We start from a 64-residue minibinder that lays the strands of its sheet across several helices and neighbouring loops of a bacterial 2-aminomuconate deaminase.

The starting design: EEVLVSFRYKDKNISIYVEKGKDKDVYYDGNKISLSWITDNLLVAFVYEDGKLKYAKSFRVERR

The target: MASDATSAAHNSARAPEPVGLYPHARRAGNLLFLSGVGPRQRGQQQVPGVELSDDGSIRSYDFESQCHAVFQNVRYILEEAGARWEDLVDVTVFLTNMQADFPTYNRLYAEYFQTNQPCRTTVEVNCLPTPIAIELKCIAVVAG

Predicted starting complex, target first:
Amino acid sequence: MASDATSAAHNSARAPEPVGLYPHARRAGNLLFLSGVGPRQRGQQQVPGVELSDDGSIRSYDFESQCHAVFQNVRYILEEAGARWEDLVDVTVFLTNMQADFPTYNRLYAEYFQTNQPCRTTVEVNCLPTPIAIELKCIAVVAG
Amino acid sequence: EEVLVSFRYKDKNISIYVEKGKDKDVYYDGNKISLSWITDNLLVAFVYEDGKLKYAKSFRVERR
Repeated sequence: MASDATSAAHNSARAPEPVGLYPHARRAGNLLFLSGVGPRQRGQQQVPGVELSDDGSIRSYDFESQCHAVFQNVRYILEEAGARWEDLVDVTVFLTNMQADFPTYNRLYAEYFQTNQPCRTTVEVNCLPTPIAIELKCIAVVAG
Repeated sequence: EEVLVSFRYKDKNISIYVEKGKDKDVYYDGNKISLSWITDNLLVAFVYEDGKLKYAKSFRVERR
């Protein structure tokens, strides 16, 4: 059993450094909560597939690259926490341009979740804390 | 036990052997290709150029 109560933080050396005071994931009992996961890459300031204007706004972006990057980061965090992709039970997806990106998002999502089907919620938001087009909030169930 | 993955990139065919269950980084013309096992049956090649992720390609292994 965990030696320090019912909650433990996990930080991956492969996923991008947090931009604030939070862990990549926190286990509470048999639930593993991931913090919001974006497409930023470890050790890099730039987000994959993004061109920014001088004022920091998004000029253009490659959604497919970002979507793959987010899934890669989710896998890294799960691995660090001792969980498998198949342990995911709930996924909330934040898109900044639902109409343009949903078909590509849904196709790529199906590629990654073919063997397991967590509950899914997809919503559109005006923006995210960094200049990104997609972010995920994930919950996994882990054994003992 | 190795899996061969092949795909077209920059007008060339790239072929990489990857041991099942083990992630691998390889370099092509100085650009990183990071092969990651998402599940036991899903391998994804993440292709970087100038340190930036440009492309990814998924490969199914032993589908049912």

All structures and binding effects here are computed by a model, not measured.

At the centre of the interface, the binder's I38, on strand 4, rests against target R75, W85 and Y112. On strand 5, binder L42 and V44 also meet target Y112, while binder F46 lies against target H68 and Q72. On strand 6, binder L53 touches target P48 and A69. Hydrogen bonds and salt bridges surround these contacts. This design is our first baseline, and from here on a residue belongs to the binder unless I assign it to the target.

## Candidate 1

We begin with I38->F, which ranks better than the starting design. The phenylalanine keeps the contacts with target R75, W85 and Y112 and also reaches target F71. A broad ring probably suits this aromatic patch better than a short, branched side chain. The binder shifts, bringing V44 against target H68 and costing D23 its salt bridge to target R75. We carry F38 forward in the new baseline.

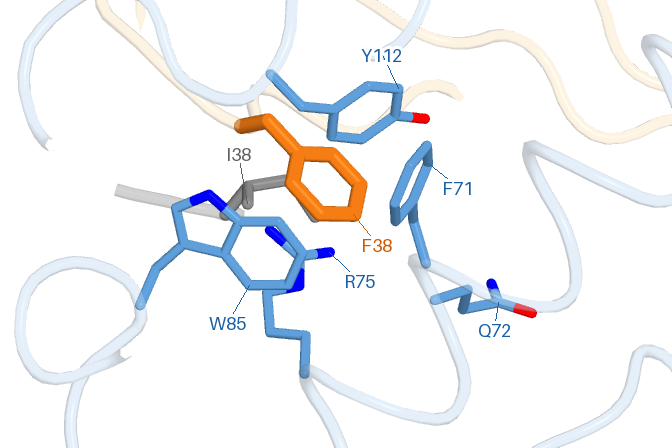
I38->F beside target F71, R75, W85 and Y112, with the old side chain gray, the new one orange and target residues blue. The close-ups each come from a single predicted structure, whose polar contacts are dashed; the discussion ignores those that don't recur across predictions.

## Candidate 2

K52->V, on strand 6, leaves the ranking about the same. The lysine lies against target Q44, and the valine touches both target Q44 and Q46. That added contact brings no clear predicted benefit, so the baseline keeps K52.

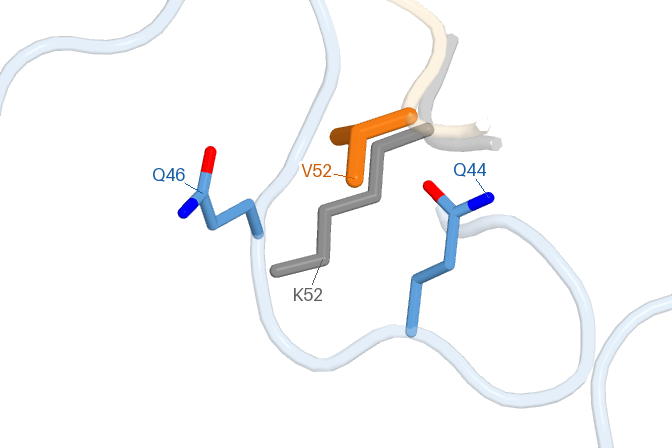
K52->V beside target Q44 and Q46.

## Candidate 3

With F46->Y, the design scores level with the baseline. The ring still meets target Q72 but no longer rests on target H68, and L53 loses a backbone hydrogen bond to target Q44. The hydroxyl seems tolerated without helping, and F46 stays.

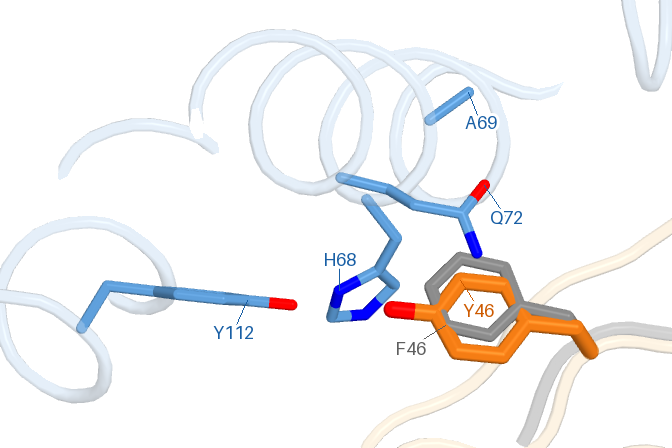
F46->Y near target H68 and Q72.

## Candidate 4

Next is L53->T, and the modelled interaction gets weaker. Threonine keeps leucine's contacts with target Q41 and P48 and even adds a hydrogen bond to target Q44. Elsewhere, S58 loses its backbone hydrogen bond to target E64. One reading is that the new polar contact cannot make up for leucine's larger nonpolar surface.

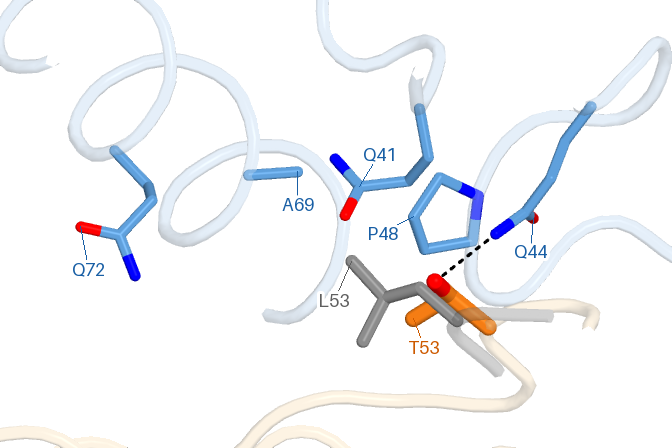
L53->T among target Q41, Q44 and P48.

## Candidate 5

Together, F38->H, L53->G and K57->H rank far worse. The model cannot place this binder reliably, so we have only the old contacts to reason from. Histidine makes the ring facing the target's aromatic patch smaller and more polar, and glycine removes the side chain that meets target P48. K57 only grazes target E64 and H68, making it a less likely cause, though the effects cannot be separated.

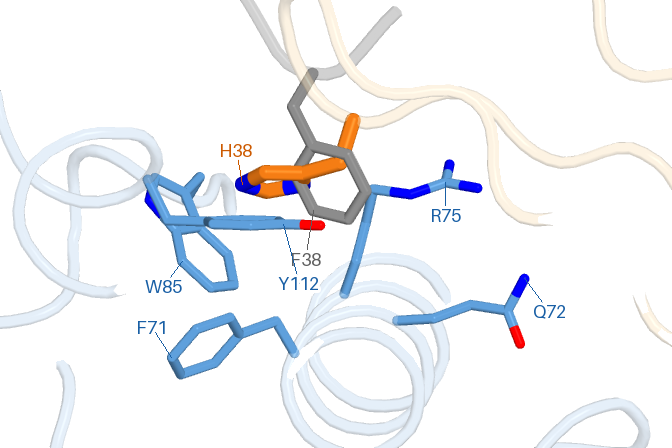
F38->H with target F71, W85 and Y112.

## Candidate 6

This candidate combines F38->I, Y55->S and A56->F, and it scores far below the baseline, with no dependable pose. It gives up the ring at 38 and trims a tyrosine that only brushes target D62 and S65. In the baseline, A56 sits against target H68, so a phenylalanine there may simply lack room.

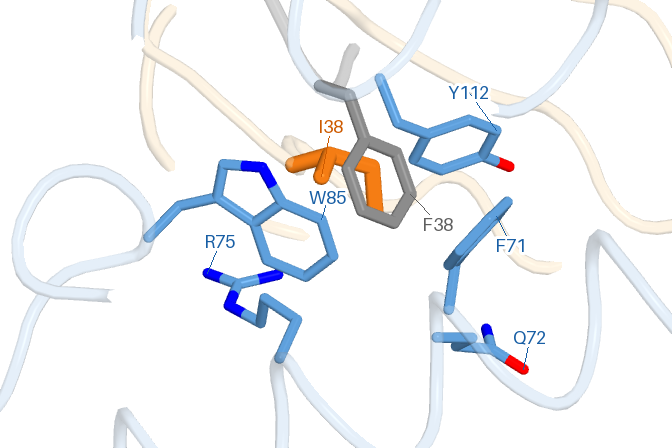
F38->I with target F71, R75 and W85.

## Candidate 7

F46->L, G51->N and L53->W are expected to reduce affinity sharply. No convincing arrangement of the complex emerges. The ring against target H68 and Q72 is gone, a flexible loop glycine near target Q44 gains a side chain, and a bulky indole replaces the leucine beside target P48. Lost packing, loop strain and crowding are all plausible.

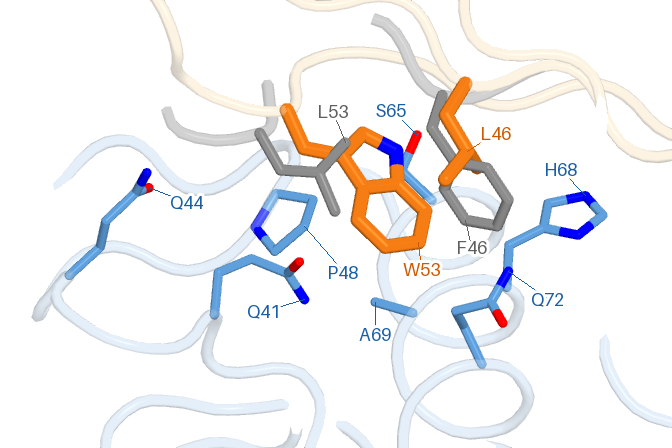
L53->W and F46->L with target P48, H68 and Q72.

## Candidate 8

Now take R8->K, F38->I and R60->I, a set that underperforms in silico. Position 8, on strand 1, has no stable target contact with either side chain. I60, on strand 6, settles against target Q114, which the arginine only skims. Meanwhile, isoleucine at 38 loses target F71, reversing the gain in the first candidate, and that is the likeliest explanation.

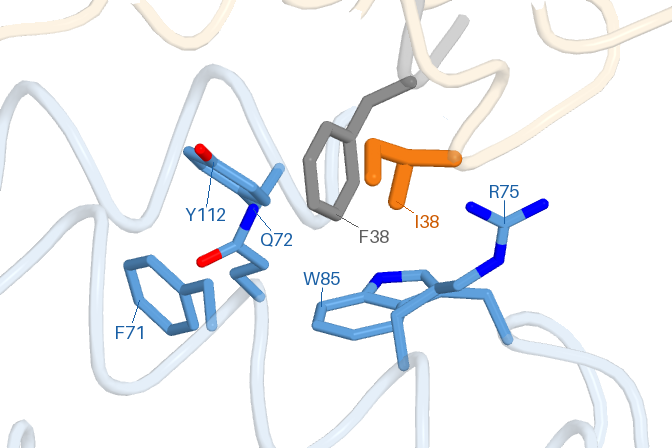
F38->I beside target F71, W85 and Y112.

## Candidate 9

With F38->L, K54->A and Y55->E, the modelled interaction gets much weaker, and the binder's placement is uncertain. Leucine is hydrophobic but offers no ring to the target's aromatic patch. K54 pairs with target G49 through the backbone, which alanine could in principle still do, while E55 would put a negative charge near target D62. Any of the replacements could contribute.

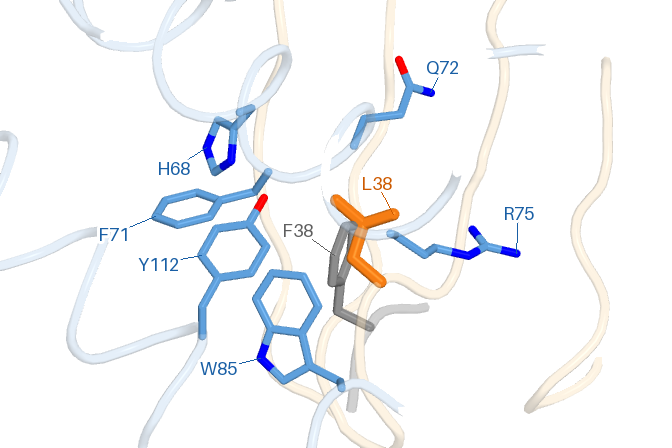
F38->L with target F71, W85 and Y112.

## Candidate 10

F38->Y, on its own, ranks worse. Tyrosine touches the same target residues as phenylalanine and adds a hydrogen bond to the backbone of target Q72. However, L53, A56 and S58 lose their backbone hydrogen bonds to target Q44, S65 and E64, respectively. Accommodating the hydroxyl may disturb the fit along strand 6.

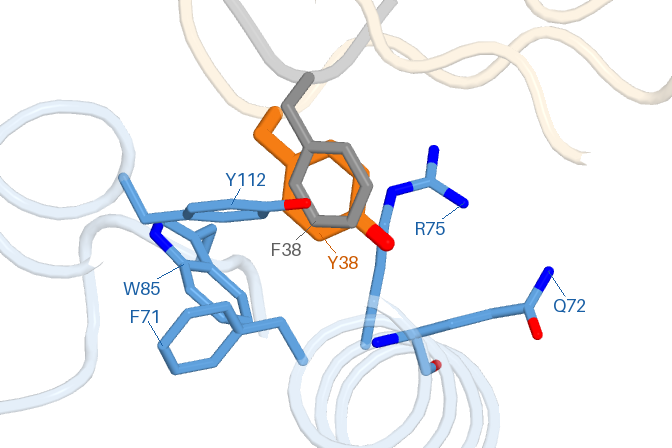
F38->Y among target F71, Q72, W85 and Y112.

## Candidate 11

The replacements L42->V, L53->K and R60->W score below the baseline. V42 still meets target E111 and Y112, and W60 lies more fully against target E111 and Q114 than arginine does. K53 stays on target Q41 and P48 and gains a hydrogen bond to target Q72. These contacts do not explain the decline, although putting a charge in leucine's place may carry a cost.

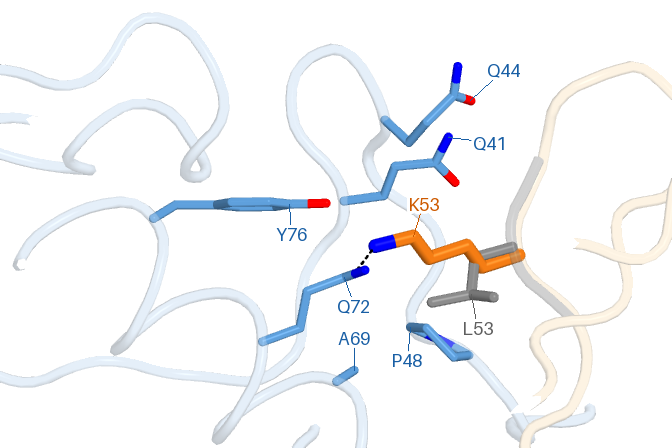
L53->K near target Q41, P48 and Q72.

## Candidate 12

F46->Y, Y48->F and L53->V underperform in silico by a wide margin. Y46 now hardly reaches target H68 and Q72, and position 48 has no lasting contact before or after. V53 keeps target Q41 and P48 but loses the backbone hydrogen bond to target Q44. Since F46->Y alone is neutral, suspicion falls on the shorter side chain at 53, or on the combination.

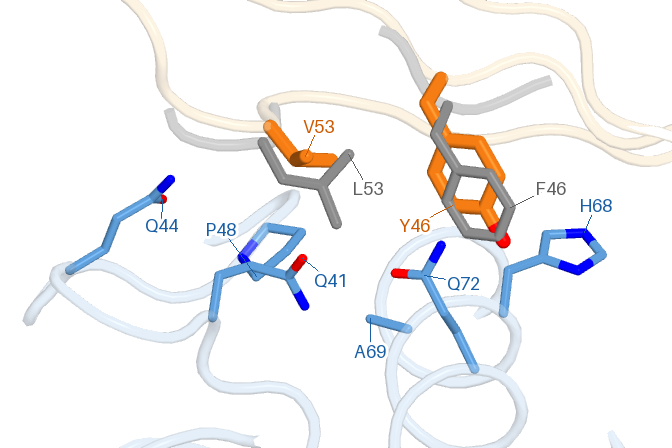
L53->V and F46->Y with target Q41, P48, H68 and Q72.

## Candidate 13

Here we have F38->I, Y48->E and K52->E, which rank far worse. The binder moves, and I38 touches target F71 but no longer target R75. E48 gains a hydrogen bond to target Q44, and E52 trades contact with that residue for a hydrogen bond to the backbone of target G49. L53 and A56 lose backbone hydrogen bonds. The new polar contacts apparently do not offset those losses and the missing ring.

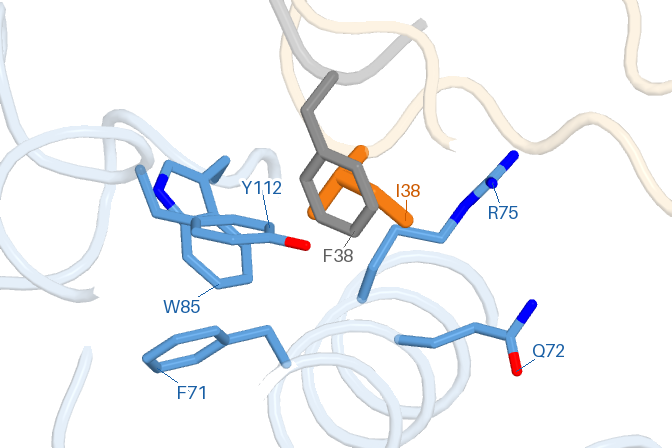
F38->I among target F71, Q72, R75 and W85.

## Candidate 14

F38->E, L42->N and S58->K are expected to reduce affinity greatly, and the model finds no trustworthy pose. F38 and L42 both lie against target Y112 in the baseline, so making them charged or polar probably undermines the hydrophobic centre. The serine that hydrogen-bonds to target E111 disappears as well.

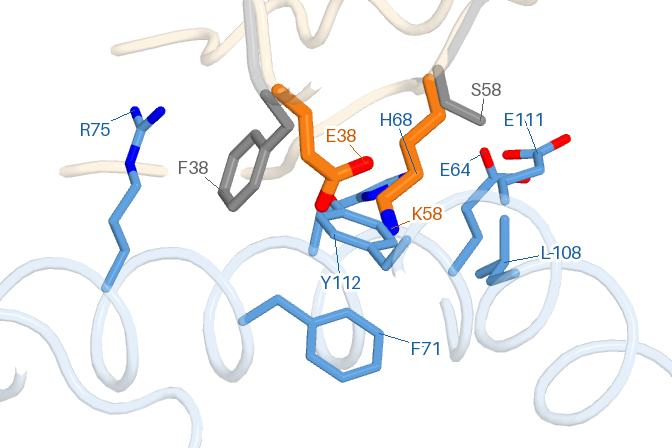
F38->E and S58->K, laid onto the baseline's pose, with target F71, E111 and Y112.

## Candidate 15

Combining F38->E, K54->T and A56->N gives a design that scores far below the baseline and cannot be positioned with confidence. Burying a carboxylate among the target's aromatic rings is likely costly, even with target R75 nearby. The other replacements alter residues whose backbones bond to target G49 and S65, so they may share responsibility.

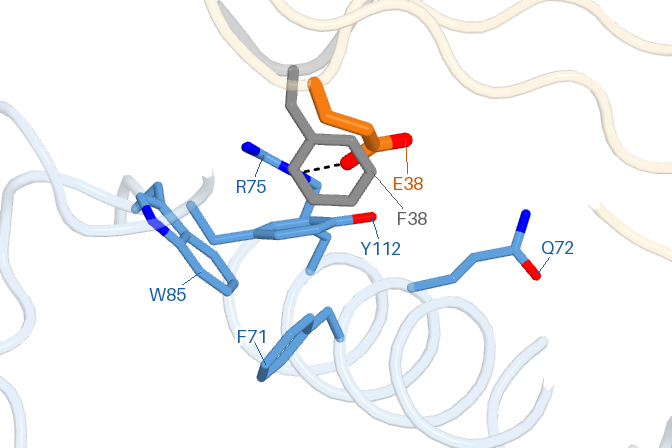
F38->E with target F71, R75, W85 and Y112.

## Candidate 16

With S36->M, K52->V and R60->L, the modelled interaction gets stronger. On strand 4, serine's hydrogen bond to target R75 gives way to a methionine lying along target Q72, R75 and Y76. V52 meets target Q46 in place of target Q44, and L60, like the arginine, only brushes target E111 and Q114. The binder shifts, restoring the salt bridge from D23 to target R75, while L53 and A56 lose backbone hydrogen bonds.

Methionine's long, flexible side chain may cover this helix surface better, and K52->V alone is neutral, but nothing isolates M36. All three replacements enter the baseline.

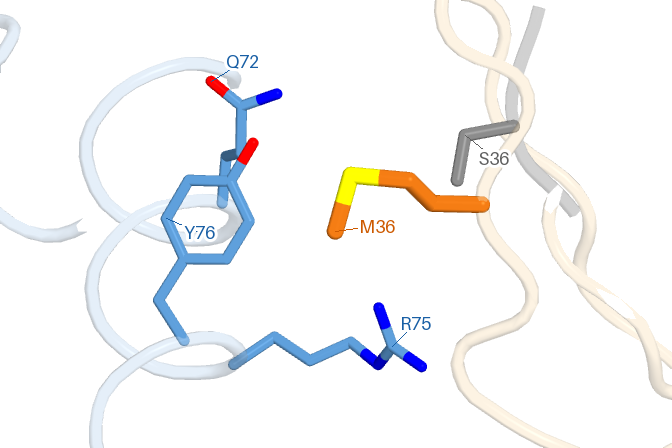
S36->M beside target Q72, R75 and Y76.

## Candidate 17

R8->K, L35->F and E62->K make no appreciable difference to the ranking. None of these positions holds a steady contact with the target, before or after. Even next door to M36, a new ring finds no partner, probably because neighbouring side chains on a strand point opposite ways. The baseline stays.

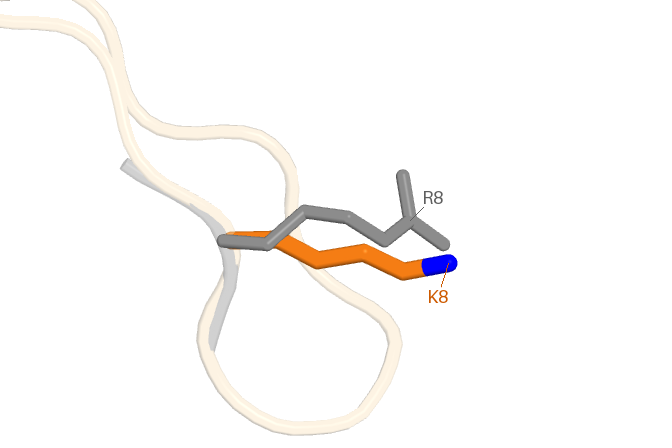
R8->K, with no target residue close enough to draw.

## Candidate 18

Y17->E, K24->T and L43->V outperform the baseline in silico. They sit on strands 2, 3 and 5, and neither the old nor the new side chains engage the target consistently. Elsewhere, N41 gains a hydrogen bond to target Q114, V44 regains target H68, and V52 meets target Q44. The sheet may settle differently, but direct contacts do not explain the gain. We keep all three.

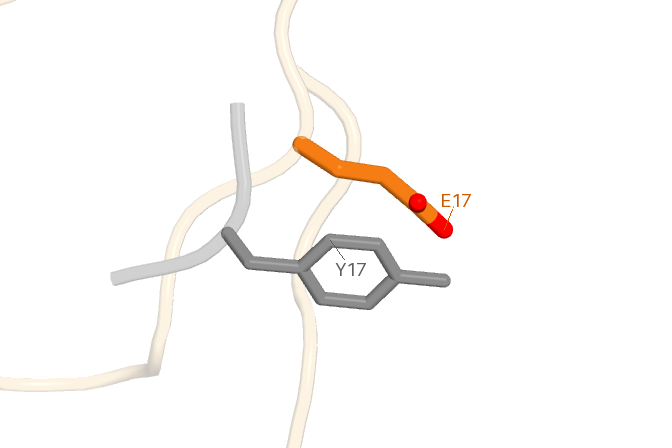
Y17->E, with no target residue near enough to show.

## Candidate 19

R8->K by itself ranks about level with the baseline. One positive side chain replaces another, and neither keeps contact with the target, so R8 stays.

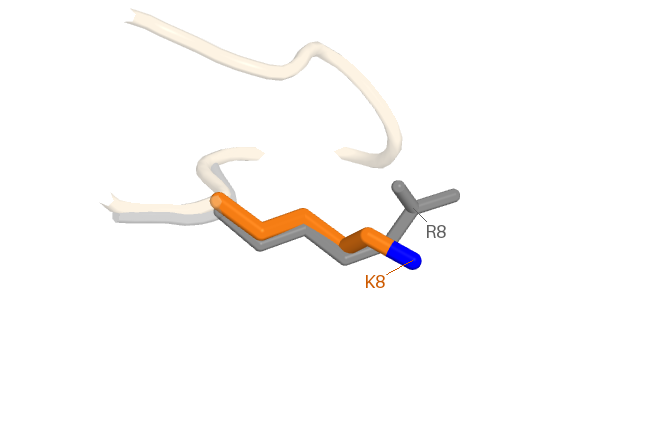
R8->K, with no target residue within drawing range.

## What this target wants

The best design overall is candidate 18, which ranks far better than the start and has a confidently predicted interface. It carries Y17->E, K24->T, S36->M, I38->F, L43->V, K52->V and R60->L.

Its sequence: EEVLVSFRYKDKNISIEVEKGKDTDVYYDGNKISLMWFTDNLVVAFVYEDGVLKYAKSFLVERR

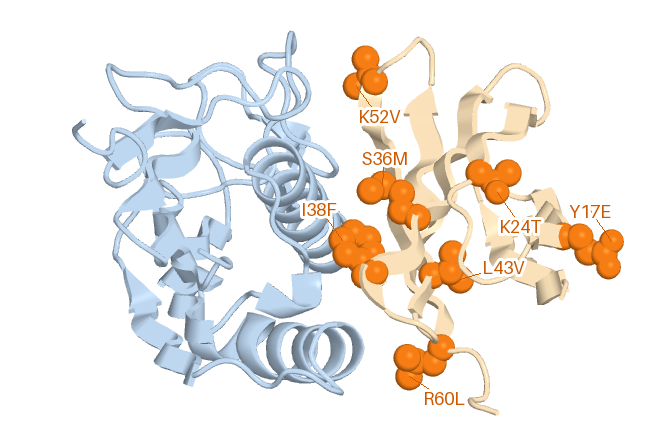
The whole final complex, with the target pale blue, the binder pale orange and side chains that differ from the start as orange spheres.

The predictions most clearly favor phenylalanine at binder position 38, against target F71, R75, W85 and Y112, where both isoleucine and tyrosine rank worse in direct comparisons. They also favor leucine at 53, against target Q41, P48 and A69. Between these anchors, the best design keeps nonpolar L42, V44 and F46 and a small A56, with D23, N41, Y48 and S58 supplying polar contacts. Methionine at 36 and the replacements at 17, 24 and 43 are favored too, though only as parts of combinations.

The predictions argue against polar or charged side chains at 38 and against shrinking, enlarging or charging 53, with the caution that much of this evidence comes from grouped replacements. They do not reliably reward extra hydrogen bonds. What they favor on this target is a well-fitted nonpolar surface built around F38 and L53.